A helical minibinder for a cytokinin phosphoribohydrolase

The target is cytokinin riboside 5'-monophosphate phosphoribohydrolase from Veillonellaceae: MTTYKNITVYCGSHFGNDGAFASLAARLGEALGKGGFHMIYGGGTVGLMGLAADAAMAAGGRVTGIIPRVFIEKEQAHRGITELLEVPDMVTRKQTLIESGDAFIVLPGGIGTLEELADTFSHYRIYAAPGSRPPILIANIDGIYDPLKVLFQNWLALGFIEKEDLSSIHFCSSLEEIMKILEK

The starting design is a minibinder of 90 residues: MTPAERRATRFRFNLARLFLRISEMSDRLKAKGKTGTDAYRRAEDLLGRAQELFRSGVTNVPLRKEIFAAWKATAQEVGDPDADDEDPKD

Computed backbone of the complex, before any changes:
Amino acid sequence: MTTYKNITVYCGSHFGNDGAFASLAARLGEALGKGGFHMIYGGGTVGLMGLAADAAMAAGGRVTGIIPRVFIEKEQAHRGITELLEVPDMVTRKQTLIESGDAFIVLPGGIGTLEELADTFSHYRIYAAPGSRPPILIANIDGIYDPLKVLFQNWLALGFIEKEDLSSIHFCSSLEEIMKILEK
Amino acid sequence: MTPAERRATRFRFNLARLFLRISEMSDRLKAKGKTGTDAYRRAEDLLGRAQELFRSGVTNVPLRKEIFAAWKATAQEVGDPDADDEDPKD
């Protein structure tokens, strides 16, 4: 297959209030596992993140979780996944998640998920030429990220980002769109 | 992992697989224009029940098996392609 093997998934520790979010998380996990991709994520068992990891494992996939040492008990560390990597702190966790991924998927989530997206976007704007940046695939299910899409377009129109900065950013409305990009 | 941790992990994987089967059946019914049927309403109810069980963090094998049986009965009724899937051992 494929250009992309190591897929960092950012997602909520809650389910949200739209059943489509859980359905997407489970289907993404299964698709990554069946497709031979290596799922990399925050290492918890709760919410959308836990469901995606469980679905990937149930499909026979490989899953690595990256969890700060001090949060292993608090975040209900997932000891049933392929590998659980303990890191010393949140700064190291965020950097490891970015460095481990060939591509990035942003599932529904809140402020922590947005922070992870922004870190990844900012990191590659600084350190990579536009043509060599990994894709960031934003799962815009039922419009959850429509306001973010508008914000990015406003930044472009106002001159705070360039068209080339957005070339690796993909707002996807379905699992099929996400997988089409990953399977190139 | 302890034996209890292994059982909980297997339960979670089996519940995730069940959730996927229910979600796929619901989507197939929707694609066939069957959202007004009792089968579709049961599928959506089962999705909610599976999600709540997952959220609870409780390894409740009897409830997962109950949800599986209800999914399978509905899947057989509507001719879902996954209707013959076996219930994996917890």

The site lies mainly on two helical stretches of the target, G19 to K34 and L51 to A58. Alanines make up much of this surface, alongside the charged R27, E30, K34 and D54, while loops contribute F15, T45 and H78 to G80. The binder lays its first helix against the helical stretches, and its second helix reaches target F15.

All structures and binding outcomes described here are computed, and none has been measured. Each trial alters the best design so far, called the template, and is judged against it. Substitutions always refer to the binder.

Trial 1 combines L20V and F54I, and the variant ranks far lower. In the template, L20 on the first helix rests against target A26, R27 and E30, while F54 on the second meets target F15, G50, L51 and D54. Both replacements are smaller and branch close to the backbone. The variant has no reliable modelled placement, so contacts cannot explain the loss or assign it to either change.

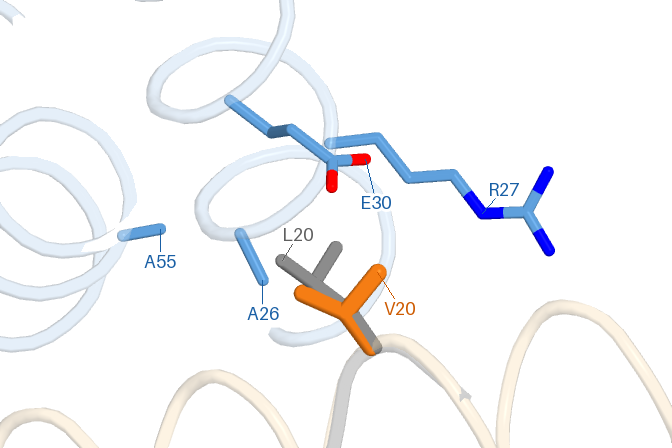
L20V is shown by target A26, R27, E30 and A55 with the variant laid onto the template's pose, the old side chain in gray, the new in orange and target residues in blue. These views use one predicted model apiece and draw its polar contacts as dashes; a bond that most other predictions lack is treated as absent in the text.

Trial 2 makes R17K and L63E, and predicted binding is much weaker. Binder R17, on the first helix, donates a hydrogen bond to the backbone of target A58, whereas L63 on the third helix has no lasting contact with the target. Lysine's shorter reach could matter, or the new glutamate could disturb the binder's fold. No dependable complex emerges to distinguish these possibilities.

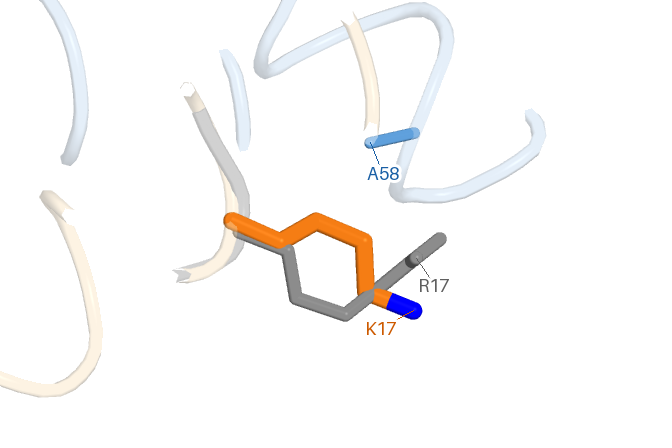
R17K is shown beside target A58, with the variant superimposed on the template's pose.

With A16H in trial 3, the design is far less likely to bind, by the model. Binder A16 sits midway along the first helix, its methyl group against target D54. The variant finds no convincing position on the target, plausibly because an imidazole ring needs more room than this close approach allows.

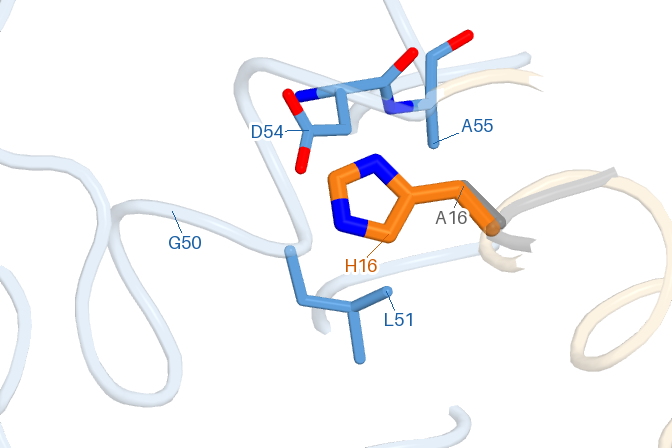
A16H is overlaid on the template's pose, near target G50, L51, D54 and A55.

Trial 4 introduces Q51L and R55Q, and predicted affinity is much higher. Both second-helix positions touch target F15 before and after the change. The new leucine also reaches target A22, and binder F13 gains contact with target A58. A nonpolar side chain probably suits the phenyl and methyl groups here better than glutamine does, although removing the arginine may contribute too. The variant becomes the template.

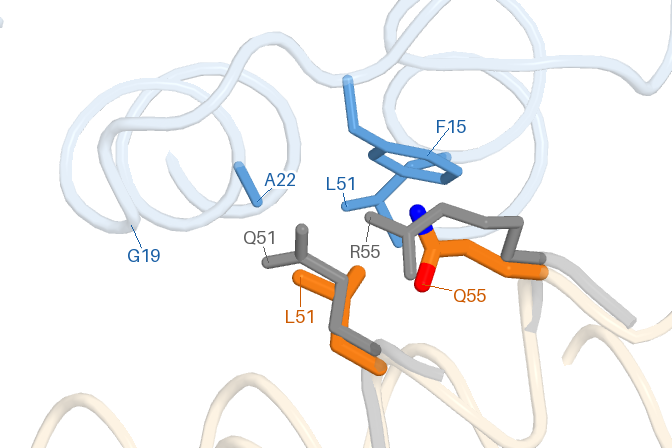
Q51L and R55Q are shown with target F15, G19, A22 and L51.

Trial 5 pairs E24R with F54I, and the design ranks higher. On the first helix, binder E24 lies close to the like charge of target E30, and arginine turns that encounter into a salt bridge. Isoleucine at 54 keeps target F15 and L51 but gives up G50 and D54, while binder L51 loses touch with F15. Charge complementarity is a plausible source of the gain, though it is not tested alone. Both substitutions are carried forward.

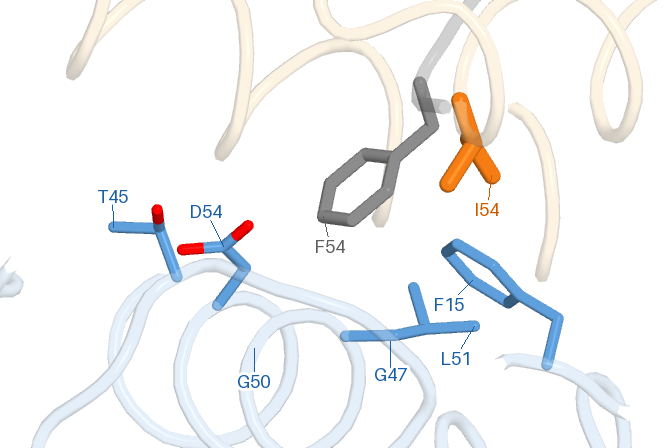
F54I is shown among target F15, T45, G47, G50, L51 and D54.

In trial 6, M1F and L20D are expected to reduce affinity sharply. The template's M1, in the terminal loop, lies against target R79 and G80, and its L20 covers target A26, R27 and E30. The variant cannot be placed with confidence. Aspartate at 20 would put a poorly solvated negative charge near target E30, a likely penalty, but the phenylalanine may share responsibility.

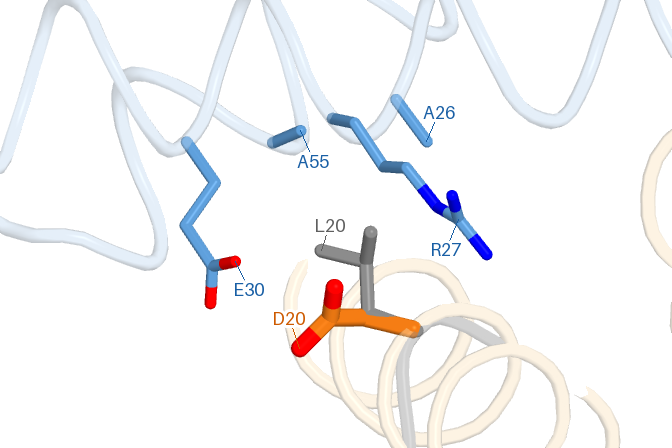
L20D is overlaid on the template's pose, beside target A26, R27, E30 and A55.

Trial 7 tests M1T with D27N, and predicted binding is weaker. Threonine only grazes target R79 and no longer reaches G80. On the first helix, binder D27 forms a salt bridge with target R27, whereas the neutral asparagine holds no consistent contact. Either loss could account for the decline.

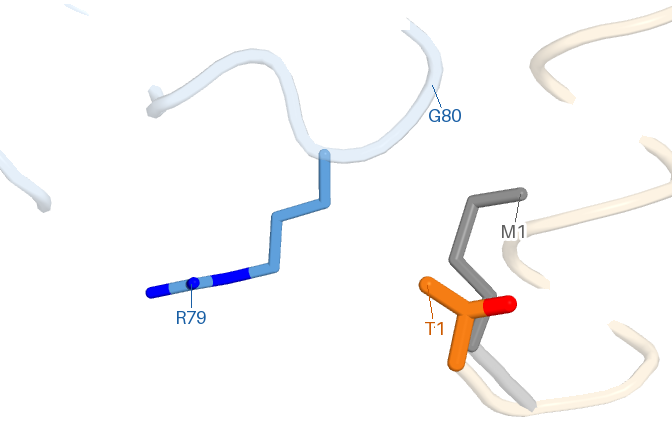
M1T is shown next to target R79 and G80.

Trial 8, with F19M and D27M, ranks far lower. The ring of binder F19, on the first helix, spans target A22, S23 and A26, while methionine touches target A22 and L51. Methionine at 27 lies against target R27 but cannot pair with its charge. Elsewhere, binder S23 gains a hydrogen bond to target S23, and binder I54 loses target L51. The flexible chains seem poor replacements for a broad ring and an ion pair, though their separate costs are unknown.

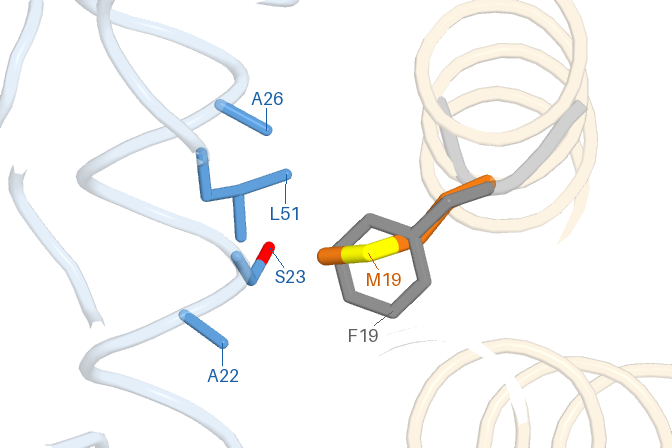
F19M is shown with target A22, S23, A26 and L51.

Trial 9 makes L20V alone, and predicted affinity is higher. Valine keeps the contacts with target A26, R27 and E30. Around it, binder A16 gains target A55, binder F19 gains target L51, and binder R21 pairs with target E30, although binder R17 loses its hold on A58. The shorter side chain may let the helix settle differently, and it enters the template. This design contains both substitutions from trial 1, so their effect appears to depend on the surrounding sequence.

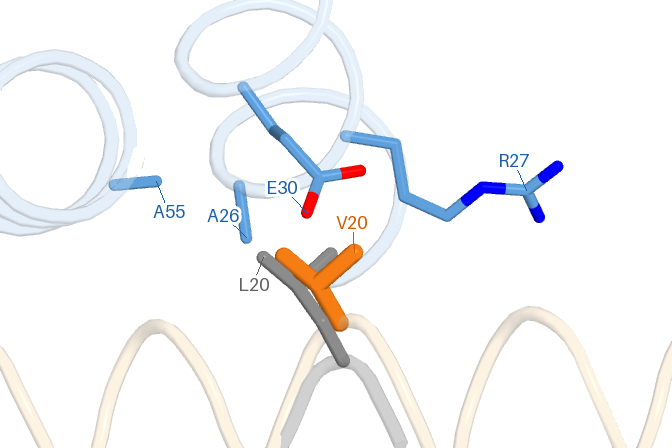
L20V is shown against target A26, R27, E30 and A55.

In trial 10, R12K and S23E make the design far less likely to bind, by the model. On the first helix, binder R12 touches target T45 and forms a salt bridge with D54, while binder S23 hydrogen bonds to target S23 and R27. No trustworthy arrangement is obtained for the variant. Lysine lacks arginine's broad, flat charged group, and glutamate may be too long for the serine's place, so either could be responsible.

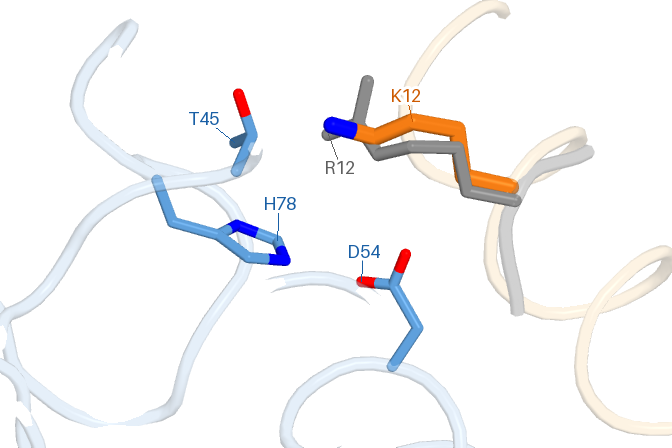
R12K is shown with target T45, D54 and H78.

Trial 11 introduces R17W, and predicted binding is about the same. By now binder R17 only brushes target A58, and tryptophan does likewise. Binder S23 loses its hydrogen bond to target R27 without evident cost. A large ring seems to add little at this margin of the interface, and the template is retained.

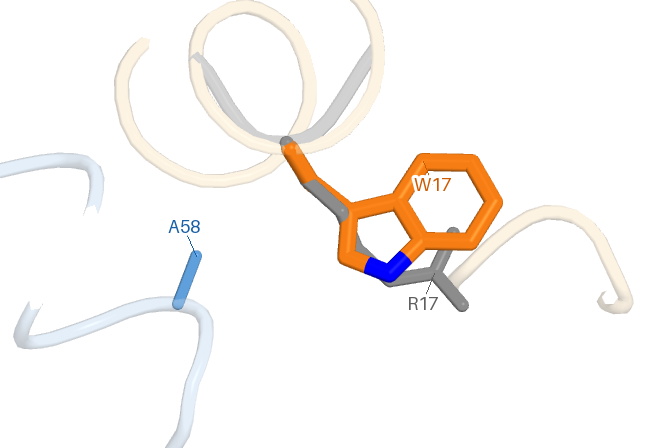
R17W is shown beside target A58.

Trial 12 combines S23D and R24K, and the variant ranks about level with the template. Aspartate hydrogen bonds to target S23 and adds a salt bridge with target R27. Lysine behaves like the arginine it replaces, touching target R27 and pairing with E30 near the like charge of K34. Binder T9 gains target G80, while binder F19 loses target L51. These changes may offset one another, and neither substitution is kept.

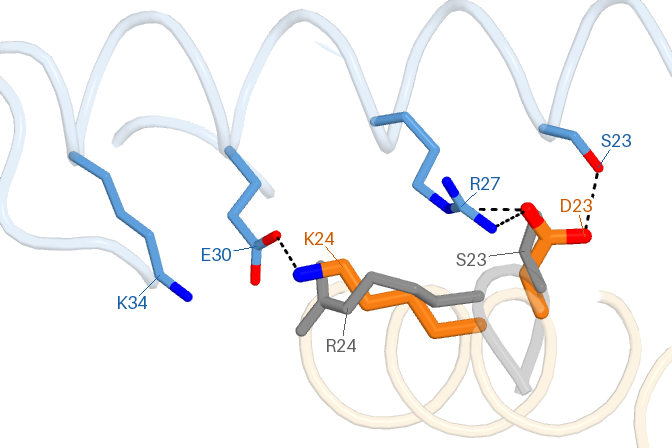
R24K and S23D are shown with target S23, R27, E30 and K34.

F13Y and Q55R, in trial 13, leave predicted affinity essentially unchanged. On the first helix, tyrosine preserves the phenylalanine's contacts with target D54, M57, A58 and H78 and adds a hydrogen bond to the backbone of G80. Arginine stays against target F15 and bonds to the backbone of G16, while binder S23 loses its bond to target R27. The new bonds may do little more than replace bonds to water. The template stands.

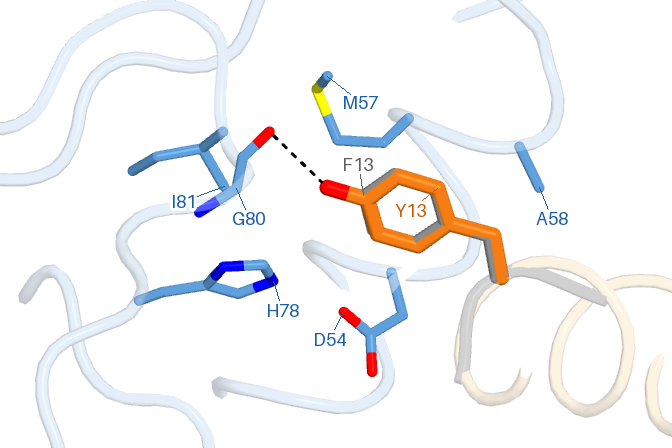
F13Y is shown among target D54, M57, A58, H78, G80 and I81.

Trial 14 makes M1E and R24Y, with no appreciable change in rank. Glutamate only skims target R79 and G80, and tyrosine keeps contact with target R27 but forfeits the salt bridge to E30. Binder T9 gains target G80, and binder S23 adds a backbone hydrogen bond with target R27, perhaps in compensation. The variant is not adopted, but it suggests that position 24 need not be positive.

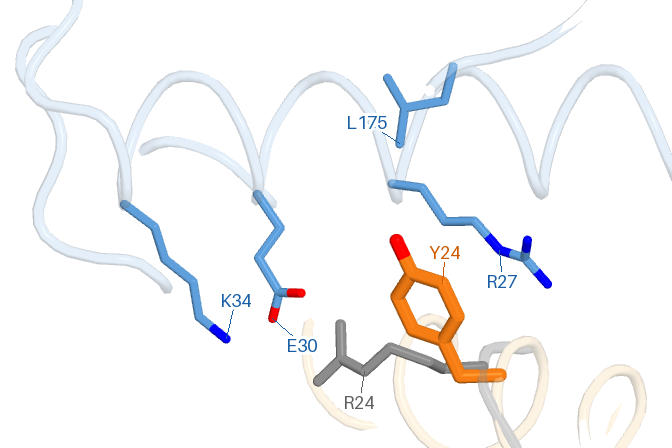
R24Y is shown with target R27, E30, K34 and L175.

In trial 15, F13L and R21Q give a design about as likely to bind, by the model. Leucine retains target D54, M57 and A58 but misses H78, and binder T9 gains target G80. Glutamine at 21, on the first helix, loses both the attraction to target E30 and the proximity to the like charge of K34, effects that may roughly cancel. The template remains in place.

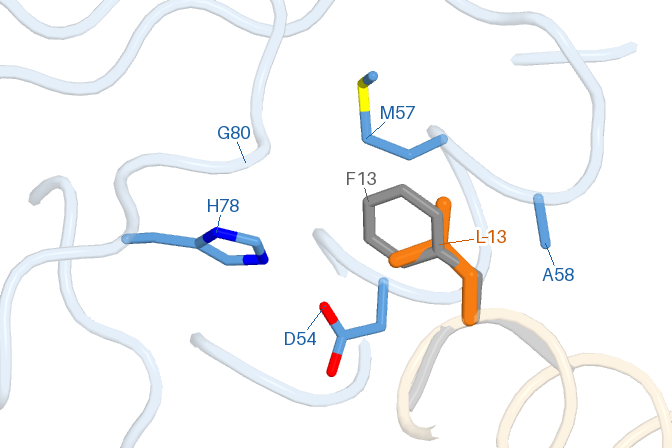
F13L is shown near target D54, M57, A58, H78 and G80.

Trial 16 pairs A16F with Q55V, and predicted binding is much weaker. Binder A16 fits against target D54 and A55, and binder Q55 against F15, but the variant has no well-defined bound position. Taken with A16H, this points to crowding at 16, although the valine's effect is not isolated.

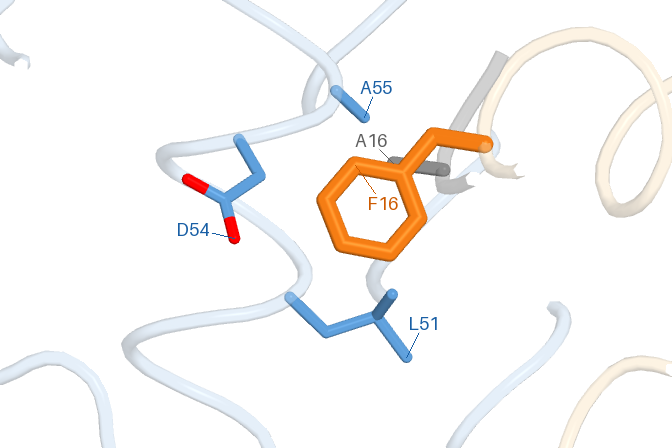
A16F is overlaid on the template's pose, against target L51, D54 and A55.

Trial 17 tests R21V and Q55I, and predicted affinity holds about steady. Valine gives up the salt bridge to target E30 and makes no regular contact, while isoleucine takes over glutamine's contact with target F15. The charge at 21 again appears dispensable, and position 55 can accept a branched side chain. Neither change is carried forward.

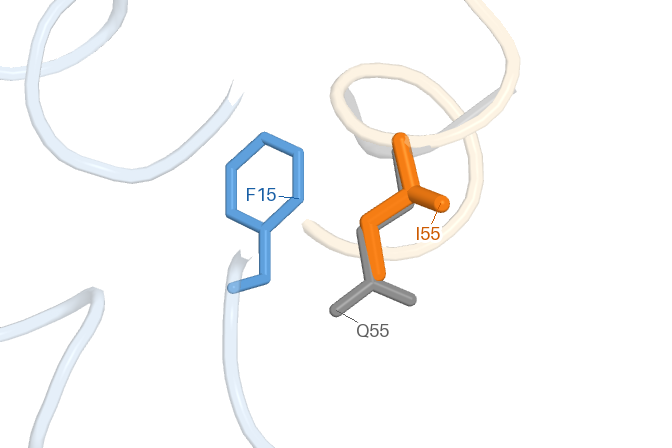
Q55I is shown beside target F15.

Trial 18 makes S23D alone, and the design ranks about the same. Aspartate maintains hydrogen bonding with target S23 and R27, the latter through backbone, and adds a salt bridge to R27. Binder F19 again loses target L51. That loss, or the cost of stripping water from a carboxylate, may cancel the benefit of the ion pair, and serine is retained.

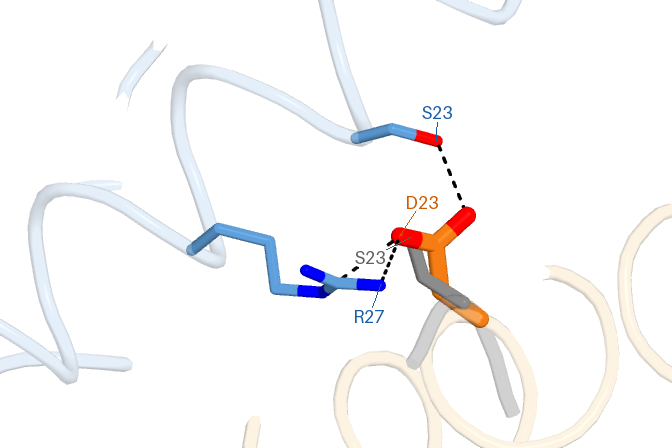
S23D is shown with target S23 and R27.

The best design overall is the template from trial 9, which carries L20V, E24R, Q51L, F54I and R55Q. It ranks far higher than the starting design, and its interface is predicted with confidence.

Its sequence is: MTPAERRATRFRFNLARLFVRISRMSDRLKAKGKTGTDAYRRAEDLLGRALELIQSGVTNVPLRKEIFAAWKATAQEVGDPDADDEDPKD

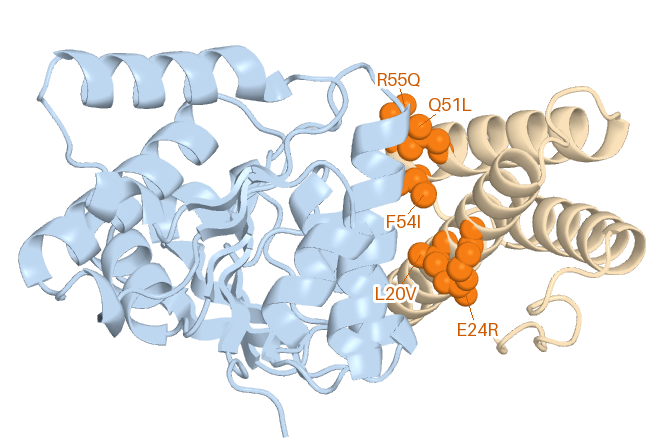
The whole final complex is shown with the target in pale blue, the binder in pale orange and the side chains that differ from the start as orange spheres.

For this target, the predictions favor a first helix with compact nonpolar residues at the center of its binding face: alanine at 16 against target D54 and A55, and, in the final sequence context, valine at 20 against target A26. Larger hydrophobic groups flank them, with phenylalanine at 19 and phenylalanine, tyrosine or leucine at 13. On the second helix, the favored combination has leucine at 51 and isoleucine at 54, covering target A22, F15 and L51.

Around this core, the predictions favor keeping binder R12 opposite target D54 and binder D27 opposite target R27, with a positive or neutral residue at 24 near target E30, though these preferences all come from paired substitutions. Binder position 23 accepts serine or aspartate, and positions 17, 21 and 55 tolerate several changes in the final template, where extra polar contacts bring no clear predicted gain. The features to avoid are bulk at 16, negative charge at 20 or 24, and combinations that remove the ring at 19 or the charged partners at 12 and 27.